# Fitting a nanobody to the tetracycline repressor

This site on the class A tetracycline repressor poses a problem of mixed chemistry: acidic and basic side chains crowd together on helices and loops, with hydrophobic patches between them. A binder has to cover the patches while accommodating the charges.

Target sequence: MPTPPRGRDATAAKPDTAPPGREQTRQRVVDAAIDLLTRGGRDAVTTRAVADAAGLQPPAIYRLFGDKEGLLDAVAEHGFTAFLATKHIDPDPQDPIEDLRNGWDVAVEFGLANPALFTLMYAEPARSDSPAFRTGMEILMGRVGRLAAGGWLRLDEELAAQTIHATARGAVLTWLSLPEDRRDPALFTTLRESMVTAVTQQEPAVRDAGPAGAARALRAVLPEETLLSSGERHLLREWLNRLATES

Starting nanobody: DVQLVESGGGLVQAGGSLRLSCAASGFTISSYFMYWGRQAPGKGREWVSGIWRKGSVTAYASSVKGRFTISRDNAKNTLYLQMNNLKPEDTALYYCVKENYVGGNLVSSPSDLFYWGQGTQVTVSS

Co-folded model of the target and the binder:
């Protein structure tokens, strides 16, 4: 049985675990908060309302989460965990550009299906310290790395990842912020294809031979534990970064 | 080889109902974000309803929300628009619309991103 979201779990108090029962109670409170958030937005999520919905007294909420922001952090971690569960890792996709589109679409569809939760996750001050968020970004970086190794990237890997991430969340948040009579669902196709155009190229750079394409390809496959010392790898990476952007 | 063939239009009195169909060929309808669009006489094209790839996420223009329902049948590769409580202002040529993928090329016009069918006429009389 996997760990925290499966109803009854059993965890030791040390180091990273709560007693059994307490973790089940904690999850019930998070679930109640999500329901309140979904129905009435952030303002509906008060420690009193959540305690009532979970069958607890308000002091129990403070004990579990510290304050309202701690409760909202836990709700956001749940959101990032749920989003992480939608991610698919294909280490060798037949069509890397289509794989990129699929990942972008999954993120958008998650946000549209979970509007209040998505807004808490991304429109409020950054909640990027969550372990699930970091794991999701690692999966995105893995996809970007595979694109780079195949010579498909037009941008460096970090900028590509940031562009992919920014456009997916921006599409959802923009849609949600617009009055219904000003929403145009063509936004999603338009923005996704603009992202693909900005981030990728139709033919791999390796096939078109050039210093920037070769540098991107080599950088993507240059492991930290190889034939080179750490100082040599650092210097080589700096040179490859410069060459990859000099097109 | 992409084809979108709309049907089910016609003349109907206000308050009536119609169901539009779009038979798709050359692609799998559930792999793409699909739309219904329309163009009223003397006006530009506007979106009516969209259905995302999973089909559980749908969207509607505010002028049709609550009256129109988008759906699809993946086994028949067919998109539908159920239109209830029709109004004279719903009179338009109705189009099935498929998103297009653009590779690393710059987008030069909206038609690069969307494939529109030939349309089916809906006329709502007072």
């Amino acid at each position: 049985m996997p760990t925290p979201p499966r109803g009854r779990d059993a965890t030791a108090a040390k180091p990273d675990t709560a007693p059994p029962g307490r973790e089940q109670t904690r999850q019930r409170v998070v679930d109640a908060a999500i329901d309140l958030l979904t129905r009435g937005g952030r303002d509906a999520v008060t420690t009193r309302a959540v305690a009532d919905a979970a069958g607890l007294q308000p002091p129990a909420i403070y004990r579990l989460f510290g304050d309202k922001e701690g409760l909202l952090d836990a709700v956001a971690e749940h959101g990032f965990t749920a989003f992480l569960a939608t991610k698919h890792i294909d280490p060798d996709p037949q069509d890397p550009i289509e794989d990129l589109r699929n990942g972008w679409d999954v993120a958008v569809e998650f946000g549209l299906a979970n509007p209040a939760l998505f807004t808490l996750m991304y429109a409020e001050p950054a909640r990027s310290d969550s372990p699930a968020f970091r794991t999701g970004m690692e999966i995105l970086m893995g996809r970007v790395g595979r694109l780079a190794a195949g010579g498909w990237l037009r941008l460096d890997e970090e900028l590509a990842a940031q562009t992919i991430h920014a456009t997916a969340r921006g599409a959802v948040l923009t849609w949600l912020s617009l009055p219904e009579d000003r929403r145009d669902p063509a936004l999603f196709t338009t923005l996704r294809e603009s992202m693909v155009t900005a981030v990728t190229q139709q033919e791999p750079a390796v096939r078109d031979a050039g210093p920037a394409g070769a540098a991107r390809a080599l950088r993507a496959v240059l492991p930290e534990e190889t034939l080179l010392s750490s100082g040599e790898r650092h210097l080589l990476r700096e040179w490859l970064n410069r060459l990859a952007t000099e097109s | 080889d992409v084809q979108l063939v709309e049907s089910g239009g016609g003349l109907v009195q206000a308050g009536g109902s119609l169901r539009l169909s779009c038979a798709a060929s050359g692609f799998t309808i559930s792999s793409y974000f699909m739309y219904w669009g329309r163009q009223a006489p003397g006006k530009g094209r506007e979106w009516v309803s969209g259905i995302w790839r999973k089909g559980s996420v749908t969207a509607y223009a505010s002028s049709v929300k609550g009256r129109f329902t988008i759906s699809r049948d993946n086994a028949k590769n067919t998109l539908y628009l159920q239109m209830n409580n029709l109004k004279p202002e719903d009179t338009a040529l109705y189009y099935c619309v498929k998103e297009n993928y653009v590779g690393g090329n710059l987008v030069s016009s909206p038609s690069d991103l969307f494939y529109w069918g030939q349309g089916t006429q809906v006329t709502v009389s007072s």

Numbering runs sequentially along each chain, not by an antibody scheme, and each round alters the current lead, the best design so far. All structures and binding effects here are computed estimates, not measurements.

## CDR2 and the CDR3 loop

Problem: In round 1, how does the R53K, G104T variant fare against the starting design?

Solution: It is predicted to fare better and becomes the current lead. In CDR2, K53 keeps the arginine's hydrogen bond to target N102 and salt bridge to target D105. In CDR3, T104 only grazes target Q202, much as glycine did. These contacts explain little, and neither swap can claim the gain alone.

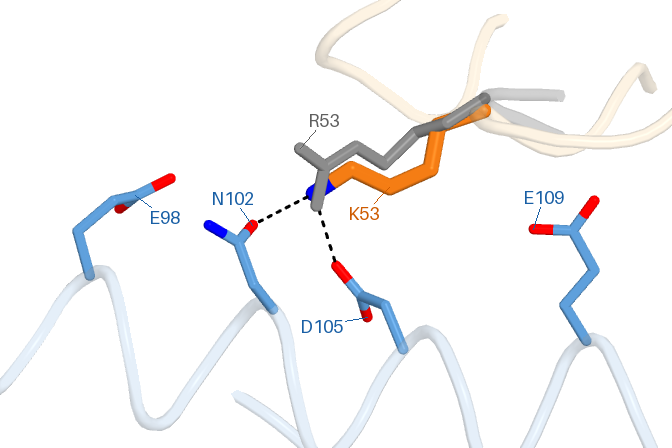
R53K near target N102, D105 and E109, with the old side chain gray, the new one orange and target residues blue. Only one of the repeated predictions is pictured each time, with dashes for its possible hydrogen bonds; only those that persist from model to model count as bonds in the text.

Problem: What is the net effect of K54G on binding in round 2?

Solution: A predicted loss, so K54 stays. This CDR2 residue has a backbone hydrogen bond to target E109, which fades to a glancing contact with glycine.

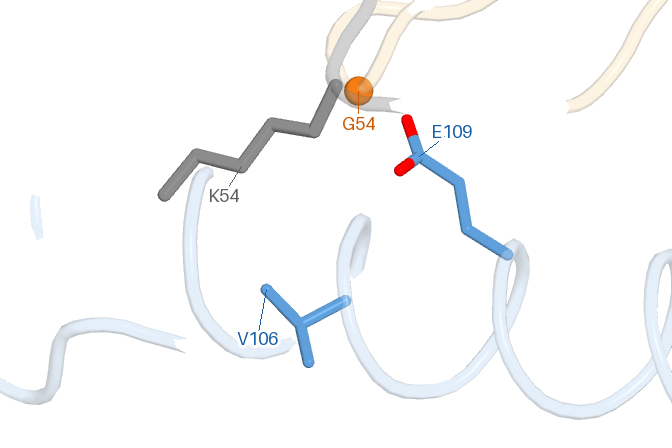
K54G beside target V106 and E109.

Problem: How would binding shift in round 3 if the binder took on K54N and G55R?

Solution: It would probably strengthen, and both swaps carry forward. Yet both positions lose backbone hydrogen bonds to target E109, and R55 finds no lasting partner. The contacts leave the gain unexplained, and suggest that the lost bond is not the whole story of round 2.

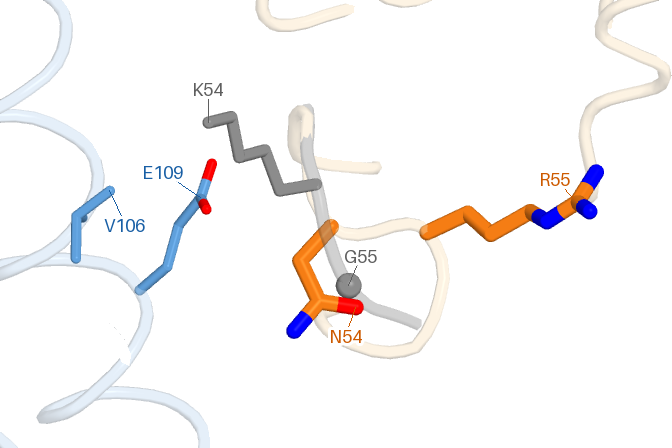
K54N and G55R near target V106 and E109.

## CDR3 and neighbouring CDR1

Problem: Will the target be bound less tightly after E99Y in round 4?

Solution: Yes, far less tightly by prediction, and the swap is dropped. Binder E99 in CDR3 hydrogen-bonds to target T189 and forms a salt bridge with target R192, despite lying near the like-charged target D105. With bulky, neutral tyrosine, the binder cannot be placed reliably.

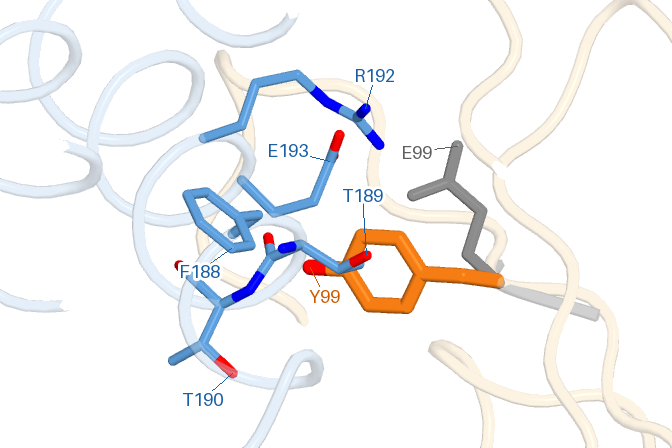
E99Y overlaid on the earlier pose, near target F188, T189 and R192.

Problem: Do E99S and V107T improve affinity in round 5?

Solution: No, predicted affinity drops sharply, and neither is kept. Serine is short and has no charge to offer target R192, while binder V107 only brushes target E193 before the swap. Again no dependable pose emerges, though this pair cannot isolate the cause.

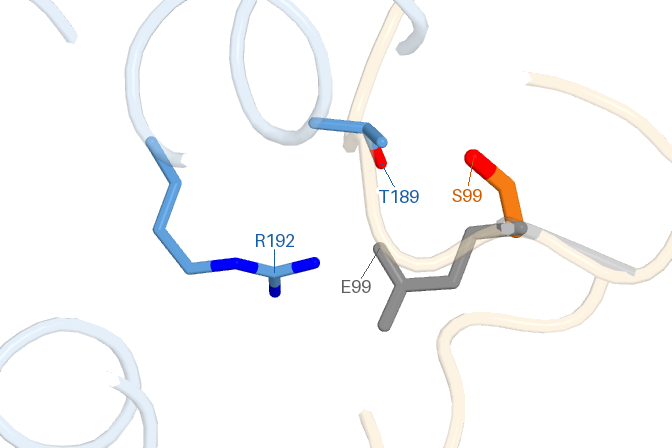
E99S overlaid on the earlier pose, beside target T189 and R192.

Problem: Does F33S make the binder less effective in round 6?

Solution: Yes, much less effective in the model, so F33 stays. This CDR1 ring only skims target T189, and serine makes no stable contact. Binder Y35 gains a hydrogen bond to T189, but framework W47 trades its hold on target W175 and R183 for A186. The ring may support the surrounding interface.

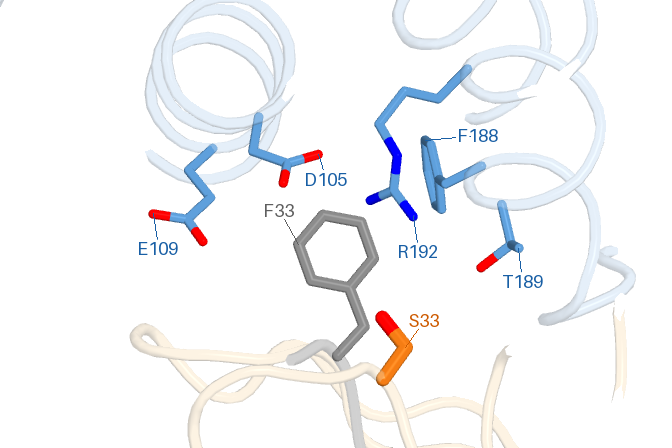
F33S near target F188, T189 and R192.

Problem: How does Y101K compare with the current lead in round 7?

Solution: It is predicted to fare better and takes over. The CDR3 tyrosine hydrogen-bonds to target E98 and rests against target R101 and R192. Lysine gives up R192 but forms a salt bridge with E98, a charge match that plausibly explains the gain. Binder G103 also gains a backbone hydrogen bond to target E193, and binder N105 settles against target Q202.

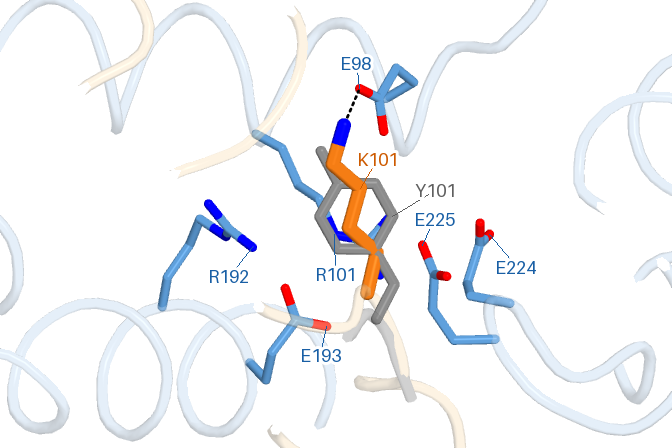
Y101K near target E98, R101 and R192, with the old binder overlaid on the new pose.

Problem: What is the net effect of F114L in round 8?

Solution: A large predicted loss, so it is discarded. Binder F114 in CDR3 lies against target A186 and T189, whereas leucine scarcely reaches A186. Packing shifts elsewhere, and binder G103 loses its new bond. Hydrophobicity alone seems insufficient without the ring's size and shape.

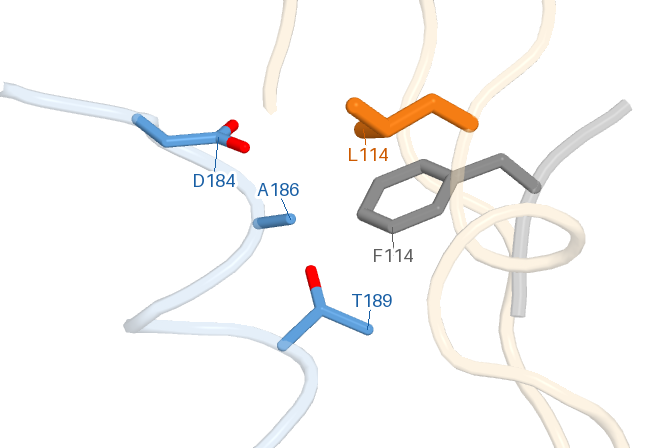
F114L beside target A186 and T189.

Problem: How would binding shift with Y32G and V102F in round 9?

Solution: It would likely weaken, and the current lead stands. Binder position 32 has no lasting contact either way. F102 replaces valine's backbone hydrogen bond to target E193 with packing against target R101, T189 and E193. The pose moves, and framework K65 loses its salt bridge to target E180. Either swap could be responsible.

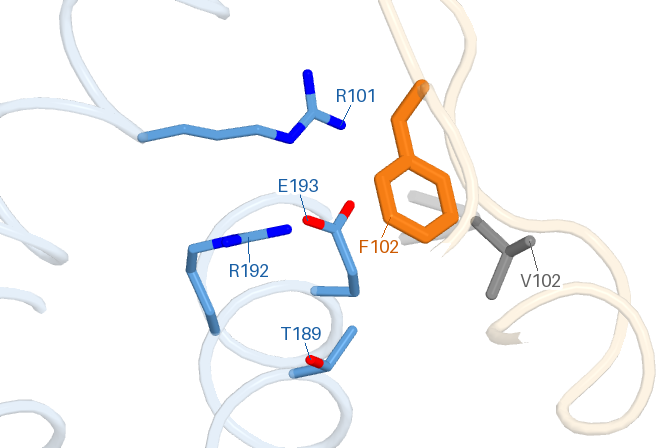
V102F near target R101, T189 and E193, with the old binder overlaid on the new pose.

Problem: Will the target be bound less tightly after E99Q in round 10?

Solution: Yes, the predicted loss is severe, so E99 remains. Glutamine nearly matches glutamate in shape and can still hydrogen-bond, yet the pose becomes uncertain. This points to the charge pairing with target R192 as the key feature.

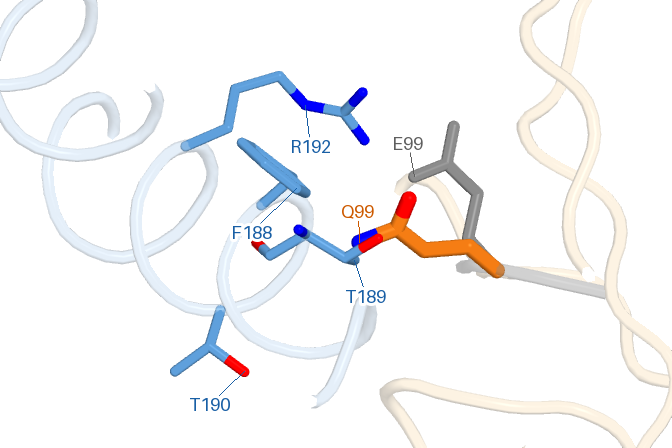
E99Q overlaid on the earlier pose, near target T189 and R192.

## Across the three CDRs

Problem: Does K53Y improve affinity in round 11?

Solution: No, computed affinity falls steeply, and lysine stays. Tyrosine hydrogen-bonds to target D105 but loses the salt bridge, along with hydrogen bonds to target N102 and E109. Since arginine also makes that bridge, this acidic patch appears to favor a positive charge.

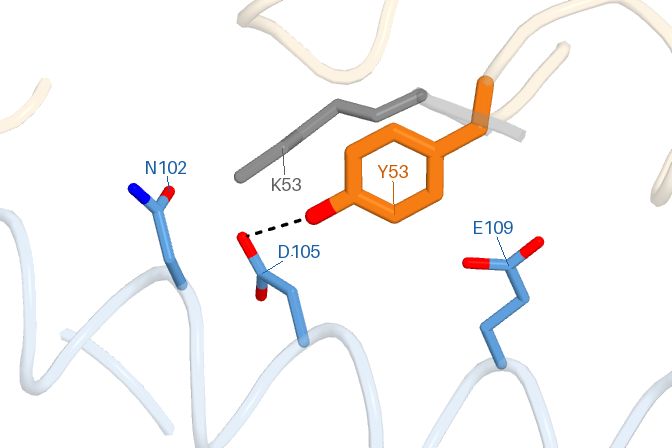
K53Y beside target N102, D105 and E109.

Problem: Does K98R make the binder less effective in round 12?

Solution: No, it is predicted to be about equally effective, and is not adopted. Neither side chain at this CDR3 position steadily engages the target. Binder N105 stops packing against target Q202, at little apparent cost.

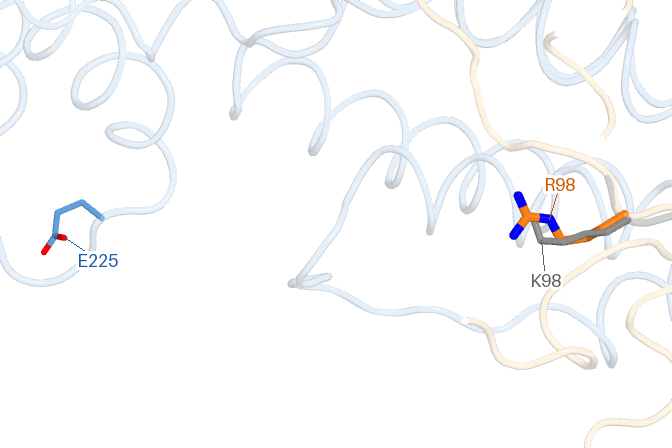
K98R with target E225.

Problem: How does the E99G, T104D variant fare in round 13?

Solution: Far worse in the prediction, so both swaps are dropped. Glycine removes the side chain that engages target T189 and R192, while aspartate adds a charge where threonine rests on target Q202. With no trustworthy pose, their separate effects are unclear.

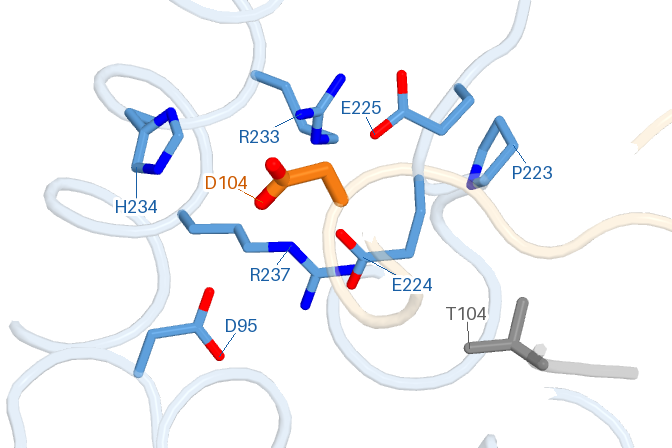
T104D overlaid on the earlier pose, near target E224, E225, R233 and R237.

Problem: What is the net effect of L106F and L113G in round 14?

Solution: Essentially none is predicted, and the current lead stays. Glycine gives up binder L113's packing against target T190 and E193, while F106, replacing a leucine with no steady partner, covers those same residues. One CDR3 swap may compensate for the other.

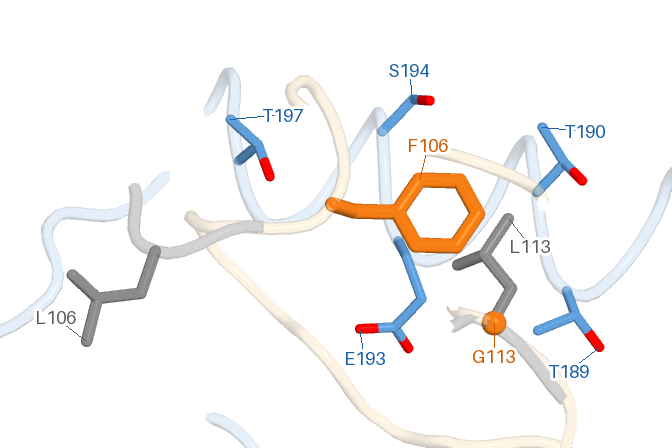
L106F and L113G near target T190 and E193, with the old binder overlaid on the new pose.

Problem: How would binding shift with E99G alone in round 15?

Solution: It would probably weaken greatly, so it is rejected. The side chain serving target T189 and R192 is gone, and the pose is again unresolved. This swap is enough to account for round 13, leaving T104D unjudged.

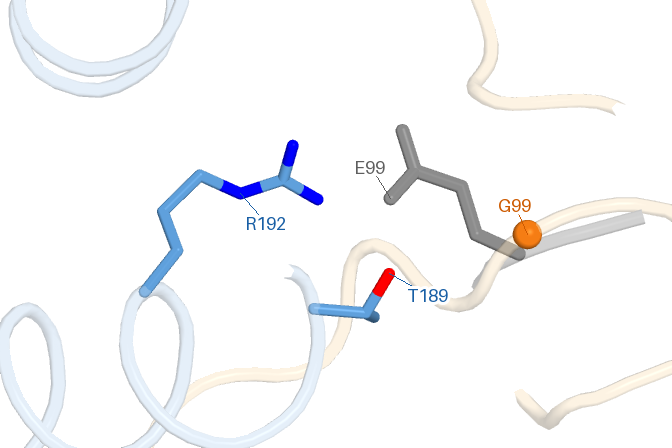
E99G overlaid on the earlier pose, beside target T189 and R192.

Problem: Will the target be bound less tightly after Y32F and G103S in round 16?

Solution: No, about equally tightly in the model, and neither is retained. Binder position 32 still has no steady partner. S103 loses glycine's backbone hydrogen bond to target E193 and just grazes Q202, but binder V102 gains a backbone bond to target R101, perhaps offsetting the loss.

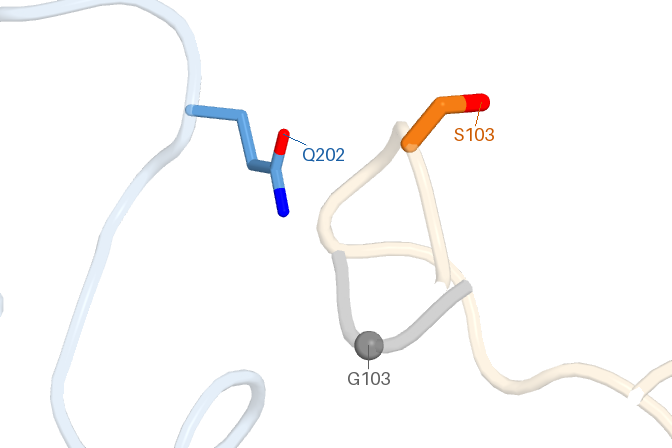
G103S near target Q202, with the old binder overlaid on the new pose.

Problem: Do F33G and G103S improve affinity in round 17?

Solution: No, predicted affinity plunges, and both are dropped. Binder F33 sits against target P185 in the current lead, and glycine loses that contact. S103 behaves as in round 16, where it seemed tolerated. Together with round 6, this makes the missing ring the likelier cause.

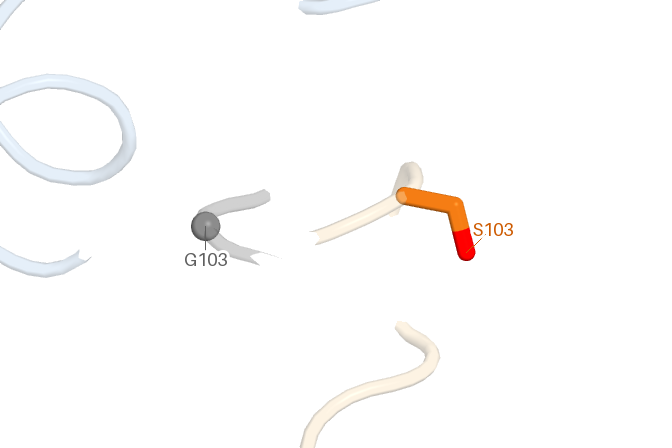
G103S with the old binder overlaid on the new pose and no target residue close enough to draw.

## What the target wants

The best design comes from round 7 and carries R53K, K54N, G55R, Y101K and G104T. It is predicted to bind far better than the start, with a confidently modelled interface.

Final nanobody: DVQLVESGGGLVQAGGSLRLSCAASGFTISSYFMYWGRQAPGKGREWVSGIWKNRSVTAYASSVKGRFTISRDNAKNTLYLQMNNLKPEDTALYYCVKENKVGTNLVSSPSDLFYWGQGTQVTVSS

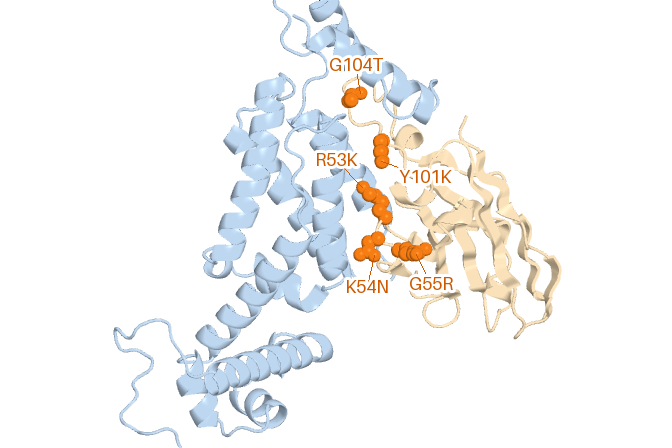
The final complex, with the target pale blue, the binder pale orange and side chains that differ from the start as orange spheres.

The predictions favor matched charges: binder E99 facing target R192 and T189, K53 facing target D105, and K101 facing target E98. They also favor aromatic rings at binder positions 33 and 114, over target P185 and the A186–T189 patch. Binder W47 and W52 provide further packing, though no swap tests them.

Cover for target T190 and E193 can apparently come from binder L113 or F106, and conservative swaps at binder positions 32 and 98 seem tolerated. The changes to avoid, by these predictions, are neutralizing binder position 99 or 53, shrinking the ring at 33 or 114, and placing glycine at 54.